Substitutions in a nanobody designed against a FixJ family response regulator

The target was a FixJ family two-component response regulator from Amorphus.

Target sequence: MTIHILEDDTSVLDALRVLVELDGVRPAVHRSAESFFRSPPPDRDDLVIVDVELPGIGGVAVIRWLRRLQAPPRIVAISAQSEHYLSRVFKREPMPLMLQKPLREDALAAVFEDGRLGREGHDAPLPDGSGPGRPDGM

Starting nanobody, numbered sequentially along the chain: QVQLVESGGGLVQAGGSLRLSCAASGSSIDLYIMGWYRQAPGKERELVAAIYAPRGGRYYADSVKGRFTISRDNAKNTVYLQMNSLKPEDTAVYYCAASSLYTDDDYWGQGTQVTVSS

All structures and effects on binding described here were predicted computationally rather than measured.

Round 1. With Leu101→Ile in CDR3, the nanobody was predicted to associate far less readily than the starting design, which remained the working design. The leucine had rested against the target's Phe37, Ile57 and Ala61, and the variant could not be placed reliably. Isoleucine is similarly hydrophobic but branches nearer the backbone, suggesting that this patch selects for shape.

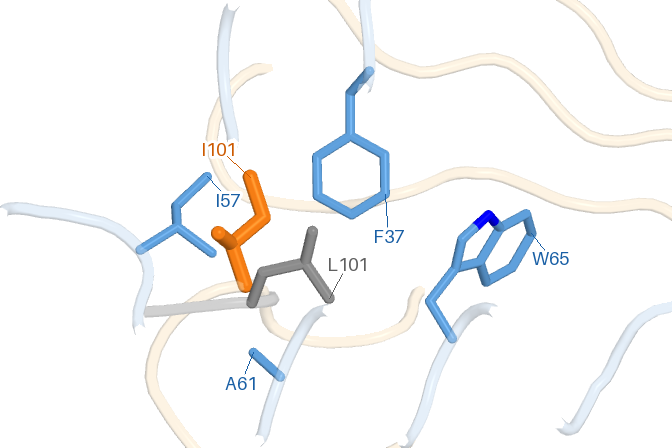
Leu101→Ile beside target Phe37, Ile57, Ala61 and Trp65, with the old side chain in gray, the new one in orange and target residues in blue. Only one of the repeated predictions is pictured each time, with dashes for its possible hydrogen bonds; the description keeps to bonds found in a majority of the models.

Round 2. For Ala50→Gly + Arg58→Gln + Tyr59→Met, all in CDR2, the computed outcome was strongly negative, and the working design stood. Ala50 had touched the target's Trp65, Arg58 had grazed Pro41, and Tyr59 had lain against Leu69 while hydrogen-bonding to the Gln70 backbone. No dependable binding mode emerged. Losing the alanine methyl or the tyrosine ring and hydroxyl could have mattered, but the effects were not separable.

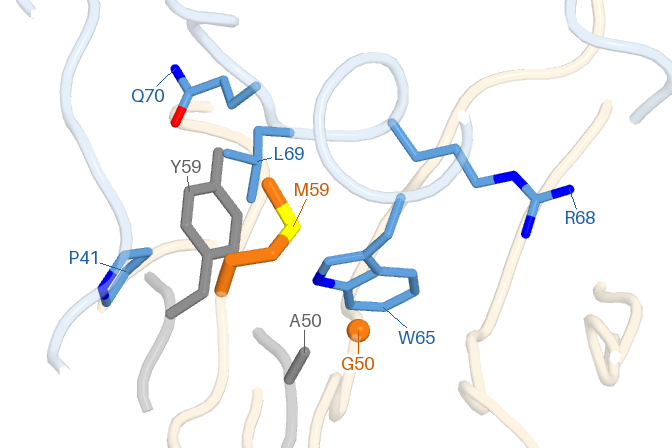
Tyr59→Met and Ala50→Gly near target Pro41, Trp65, Arg68, Leu69 and Gln70.

Round 3. Owing to Tyr52→Lys in CDR2, the modelled interaction was severely undermined, and the substitution was dropped. The tyrosine had packed against the target's Phe37, whereas the variant had no well-defined position on the target. A flexible, charged chain was probably a poor replacement for a flat ring on this aromatic surface.

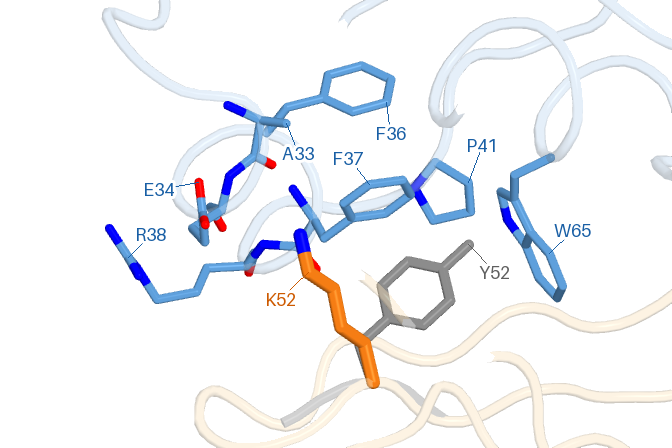
Tyr52→Lys, superimposed on the earlier design's pose, near target Glu34, Phe37, Arg38 and Trp65.

Round 4. Judged against the working design, Pro54→Ala + Ser99→Met + Asp104→Leu gave a firmer predicted hold, and all three were carried forward. In CDR3, Ser99 had hydrogen-bonded to the target's Arg68, whereas methionine lay against Arg64, Trp65 and Arg68. Leu104 gave up the aspartate's salt bridge to target Arg64 but still packed against it, hydrogen-bonded to it through the backbone and reached Val60. Position 54, in CDR2, made no consistent contact in either form. Arginine side chains have long aliphatic stems, so broader nonpolar coverage may explain the gain, although no substitution was isolated.

Elsewhere in this variant, nanobody Tyr59 gained contact with target Trp65, and nanobody Arg55 came up against the similarly charged target Arg38. Hydrogen bonds from nanobody Tyr37 to target Arg68 and between the backbones of nanobody Gly57 and target Phe37 disappeared, as did Leu101's contact with target Ala61.

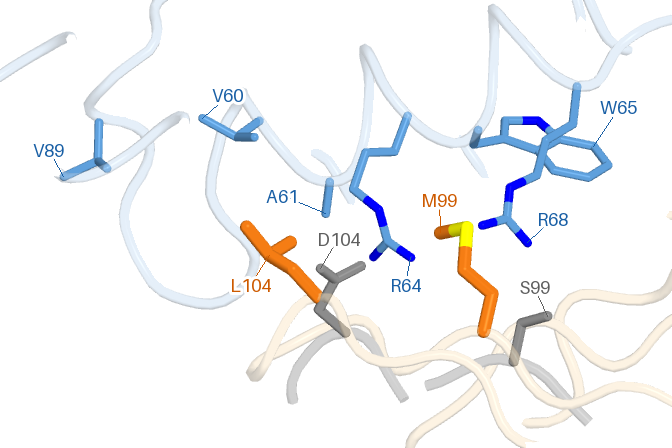
Asp104→Leu and Ser99→Met among target Val60, Ala61, Arg64, Trp65 and Arg68.

Round 5. The Ile33→Trp + Met99→Tyr + Tyr102→Val variant was expected to associate far less readily than the working design and was set aside. Ile33 of CDR1 had contacted the target's Phe37 and Trp65, while in CDR3 Met99 had covered Arg64, Trp65 and Arg68, and Tyr102 had met Ile57. No credible complex was obtained. Two larger rings may have crowded the region around Trp65, or valine may have fallen short of Ile57.

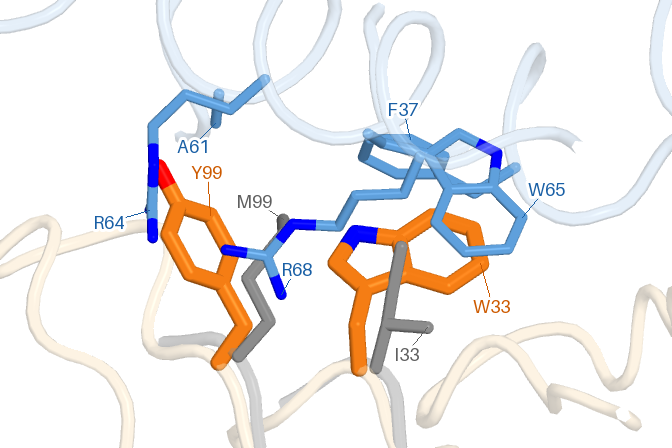
Met99→Tyr and Ile33→Trp, overlaid on the earlier design's pose, with target Phe37, Arg64, Trp65 and Arg68.

Round 6. Computed against the working design, Tyr52→Trp was strongly negative for binding, so tyrosine stayed. By now the tyrosine touched the target's Glu34 and Phe37. Tryptophan left Glu34, packed against Phe37 and Trp65, and hydrogen-bonded to the Phe37 backbone. Nanobody Tyr37 regained its bond to target Arg68, but the backbone of Ser100 lost its bond to target Arg64. The larger ring may have disturbed the seating of CDR3, so aromatic character alone appeared insufficient.

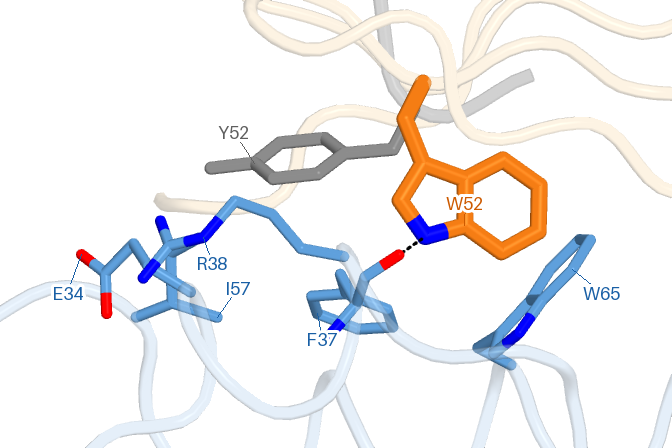
Tyr52→Trp near target Glu34, Phe37, Arg38, Ile57 and Trp65.

Round 7. Through Arg55→Gly in CDR2, the predicted interaction was reinforced, and this variant became the working design. The arginine had pressed against the target's Arg38, bringing two positive charges together, whereas glycine only brushed it. Relief of that repulsion probably outweighed the lost packing.

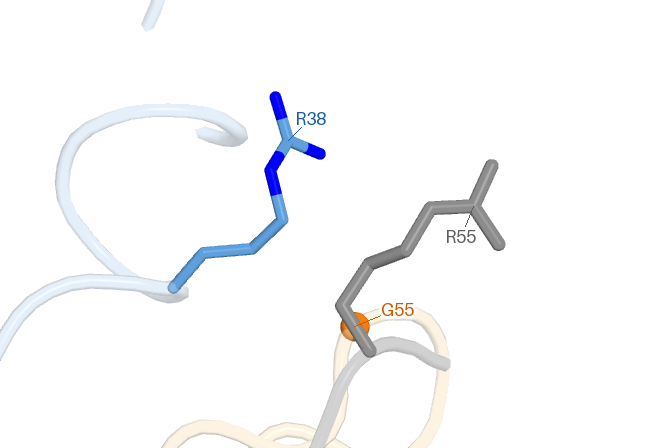
Arg55→Gly opposite target Arg38.

Round 8. Compared with the working design, Tyr52→Leu + Tyr102→Met + Asp106→Gln had a much looser predicted hold and was not retained. Tyr52 had spanned the target's Glu34, Phe37 and Arg38, Tyr102 had touched Ile57, and Asp106 of CDR3 had formed salt bridges with both Arg64 and Arg68. The variant's placement was uncertain. Two rings and a negative charge were removed together, and any of these losses could have been responsible.

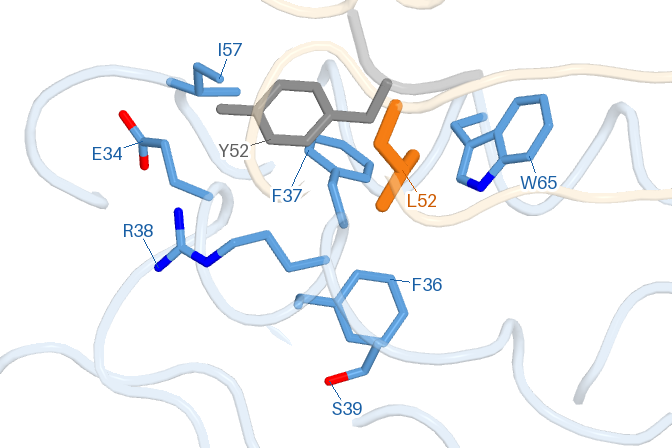
Tyr52→Leu, placed on the earlier design's pose, near target Glu34, Phe37, Arg38 and Ile57.

Round 9. With Ile33→Lys + Asp105→Thr + Asp106→Ile, association was predicted to be much poorer, and the working design was kept. No reliable pose was found. Lysine introduced a charge where Ile33 had met the target's Phe37 and Trp65, and isoleucine could not replace the salt bridges from Asp106 to target Arg64 and Arg68. Either seemed a likelier cause than the change at Asp105, a CDR3 residue that only skimmed Arg64, though none was tested alone.

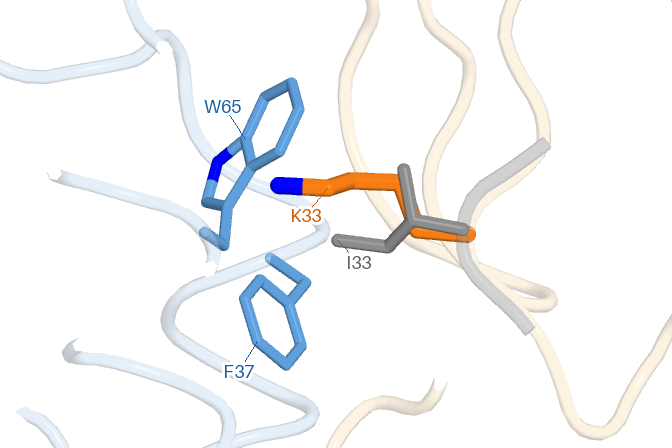
Ile33→Lys, superimposed on the earlier design's pose, beside target Phe37 and Trp65.

Round 10. For Gly57→Ser in CDR2, the computed outcome was negative relative to the working design, and glycine was retained. Glycine had lightly touched the target's Phe37 and Arg38. Serine instead packed against target Ser39 and hydrogen-bonded to its backbone, while the backbone bond from nanobody Ser100 to target Arg64 was lost. Accommodating a side chain here may have shifted the nanobody, at a cost that the new bond did not repay.

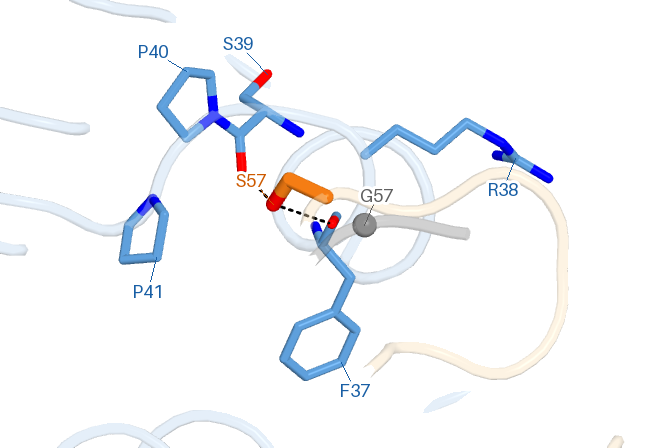
Gly57→Ser, with the old binder overlaid on the new pose, near target Phe37, Arg38, Ser39 and Pro41.

Round 11. With Tyr59→Val + Tyr102→Phe + Asp106→Asn, the modelled interaction was greatly weakened, leaving the working design unchanged. Tyr59 had contacted the target's Pro41, Trp65 and Leu69 and bonded to the Gln70 backbone, a reach that valine lacks. Phenylalanine preserved the ring that had met target Ile57, but asparagine removed the charge facing target Arg64 and Arg68. The variant could not be positioned with confidence, and the individual contributions remained unresolved.

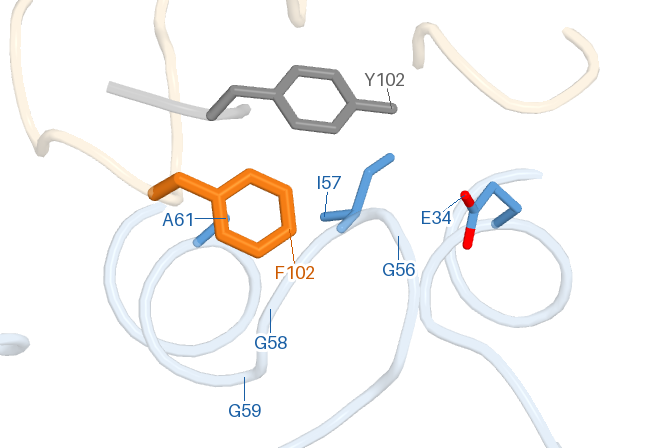
Tyr102→Phe, set on the earlier design's pose, near target Glu34, Gly56, Ile57 and Ala61.

Round 12. Judged against the working design, the Ala50→Tyr variant's predicted hold was far looser, and it was discarded. Alanine had sat against the target's Trp65, but tyrosine contacted Arg68 instead, and the nanobody's framework residue Leu47 also lost Trp65. The ring was probably too bulky for the space beside the tryptophan.

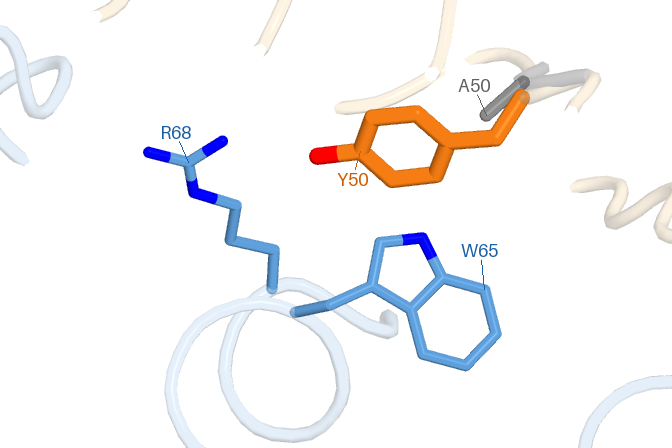
Ala50→Tyr, with the old binder superimposed on the new pose, beside target Trp65 and Arg68.

Round 13. Carrying Ser100→Gly in CDR3, the nanobody was predicted to associate more readily, and the variant became the working design. Both residues hydrogen-bonded to the target's Arg64 through their backbone, so the contacts did not explain the gain. Glycine may have let the loop adopt its bound shape with less strain.

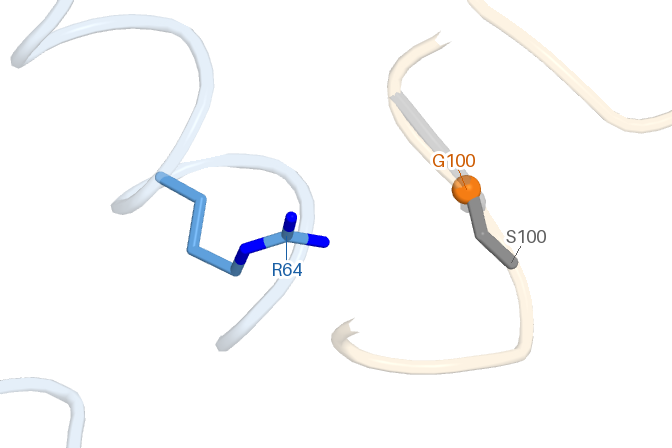
Ser100→Gly beside target Arg64.

Round 14. The computed effect of Ala50→Val + Tyr52→Leu + Gly57→Ala was strongly negative, and the working design stood. Val50 still touched the target's Trp65, and Ala57, like glycine, only grazed Phe37 and Arg38. However, where Tyr52 had reached target Glu34, Phe37, Arg38 and Ile57, leucine kept only Phe37, a contact that nanobody Leu101 lost. Reduced coverage of this patch was a plausible cause, although added bulk at positions 50 and 57 could have contributed.

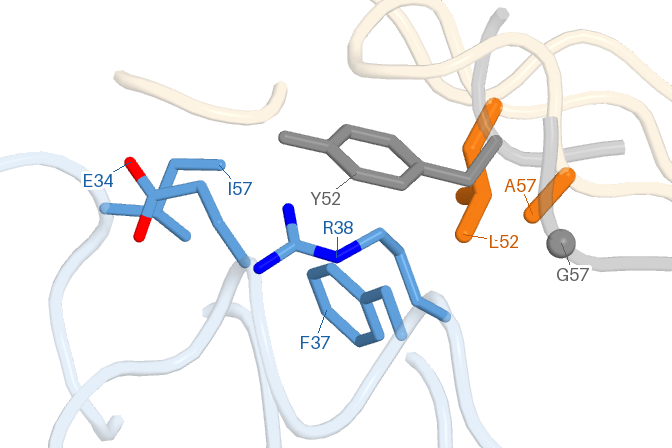
Tyr52→Leu and Gly57→Ala near target Glu34, Phe37, Arg38 and Ile57.

Round 15. Owing to Gly100→Lys, the predicted interaction was undermined, so glycine remained. The backbone hydrogen bond to the target's Arg64 gave way to a marginal contact, and nanobody Tyr52 lost target Ile57. A new backbone bond from nanobody Leu47 to target Gln70 and contact between Tyr102 and target Gly56 did not compensate. Lysine probably restricted the loop, and its charge may have been unfavorable near Arg64.

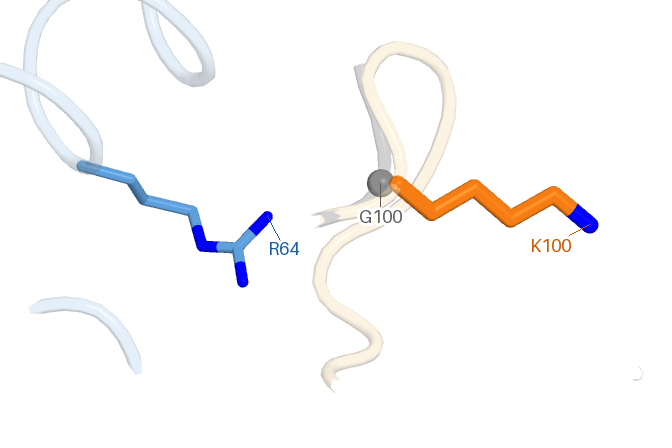
Gly100→Lys beside target Arg64.

Round 16. Relative to the working design, Tyr52→Trp + Gly55→Asn + Tyr102→Arg gave a much looser modelled hold and was rejected. Trp52 touched the target's Phe37 and Trp65 but relinquished Glu34, Arg38 and Ile57. Asn55 made fuller contact with target Arg38 than glycine had, and Arg102 left target Ile57 to pack against Gly56 and bond to its backbone. Nanobody Leu101 again lost target Phe37. Tryptophan had already been unfavorable alone, so it may account for much of this result.

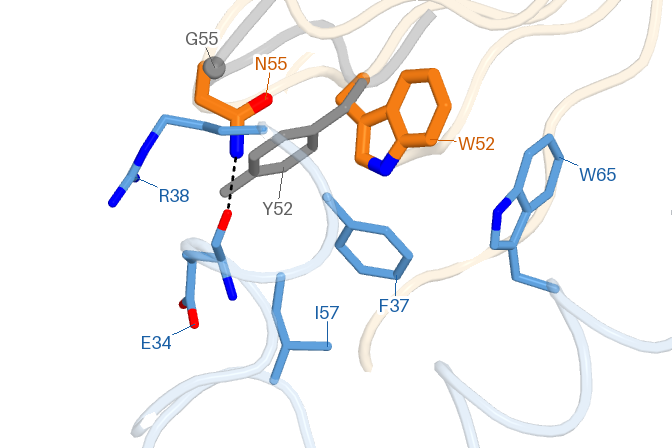
Tyr52→Trp and Gly55→Asn near target Glu34, Phe37, Arg38, Ile57 and Trp65.

The best design overall was that of round 13, which carried Pro54→Ala + Arg55→Gly + Ser99→Met + Ser100→Gly + Asp104→Leu. Its interface was modelled with confidence, and it was predicted to bind far better than the starting nanobody.

Final sequence: QVQLVESGGGLVQAGGSLRLSCAASGSSIDLYIMGWYRQAPGKERELVAAIYAAGGGRYYADSVKGRFTISRDNAKNTVYLQMNSLKPEDTAVYYCAAMGLYTLDDYWGQGTQVTVSS

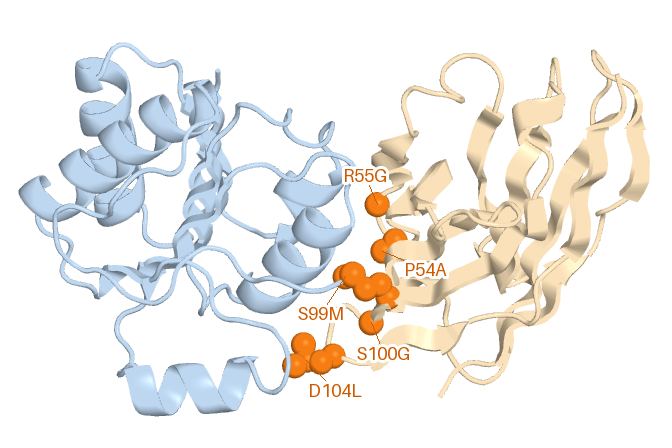
The whole final complex, with the target in pale blue, the nanobody in pale orange and side chains that differ from the start as orange spheres.

The predictions favored closely fitted coverage of the target's Phe37, Ile57 and Trp65. On the nanobody, this meant tyrosine at 52, leucine at 101 and a small alanine at 50, each supported by single substitutions. Ile33, Tyr59 and Tyr102 also covered this surface but were changed only in combination, while the unvaried framework residues Leu47 and Glu46 packed against target Trp65 and Arg68 and bonded to Gln70, respectively. Around target Arg64 and Arg68, the favored arrangement combined nonpolar Met99 and Leu104, introduced together, with the backbone hydrogen bond of Gly100 and the salt bridges of Asp106. Every variant lacking that aspartate fared much worse in the predictions, though always alongside other changes. Glycine was also preferred at nanobody positions 55 and 57. The predictions argued against positive charge facing target Arg38 or Arg64, a large ring at position 50, isoleucine at 101, and replacing Tyr52 with either a flexible charged chain or a larger ring.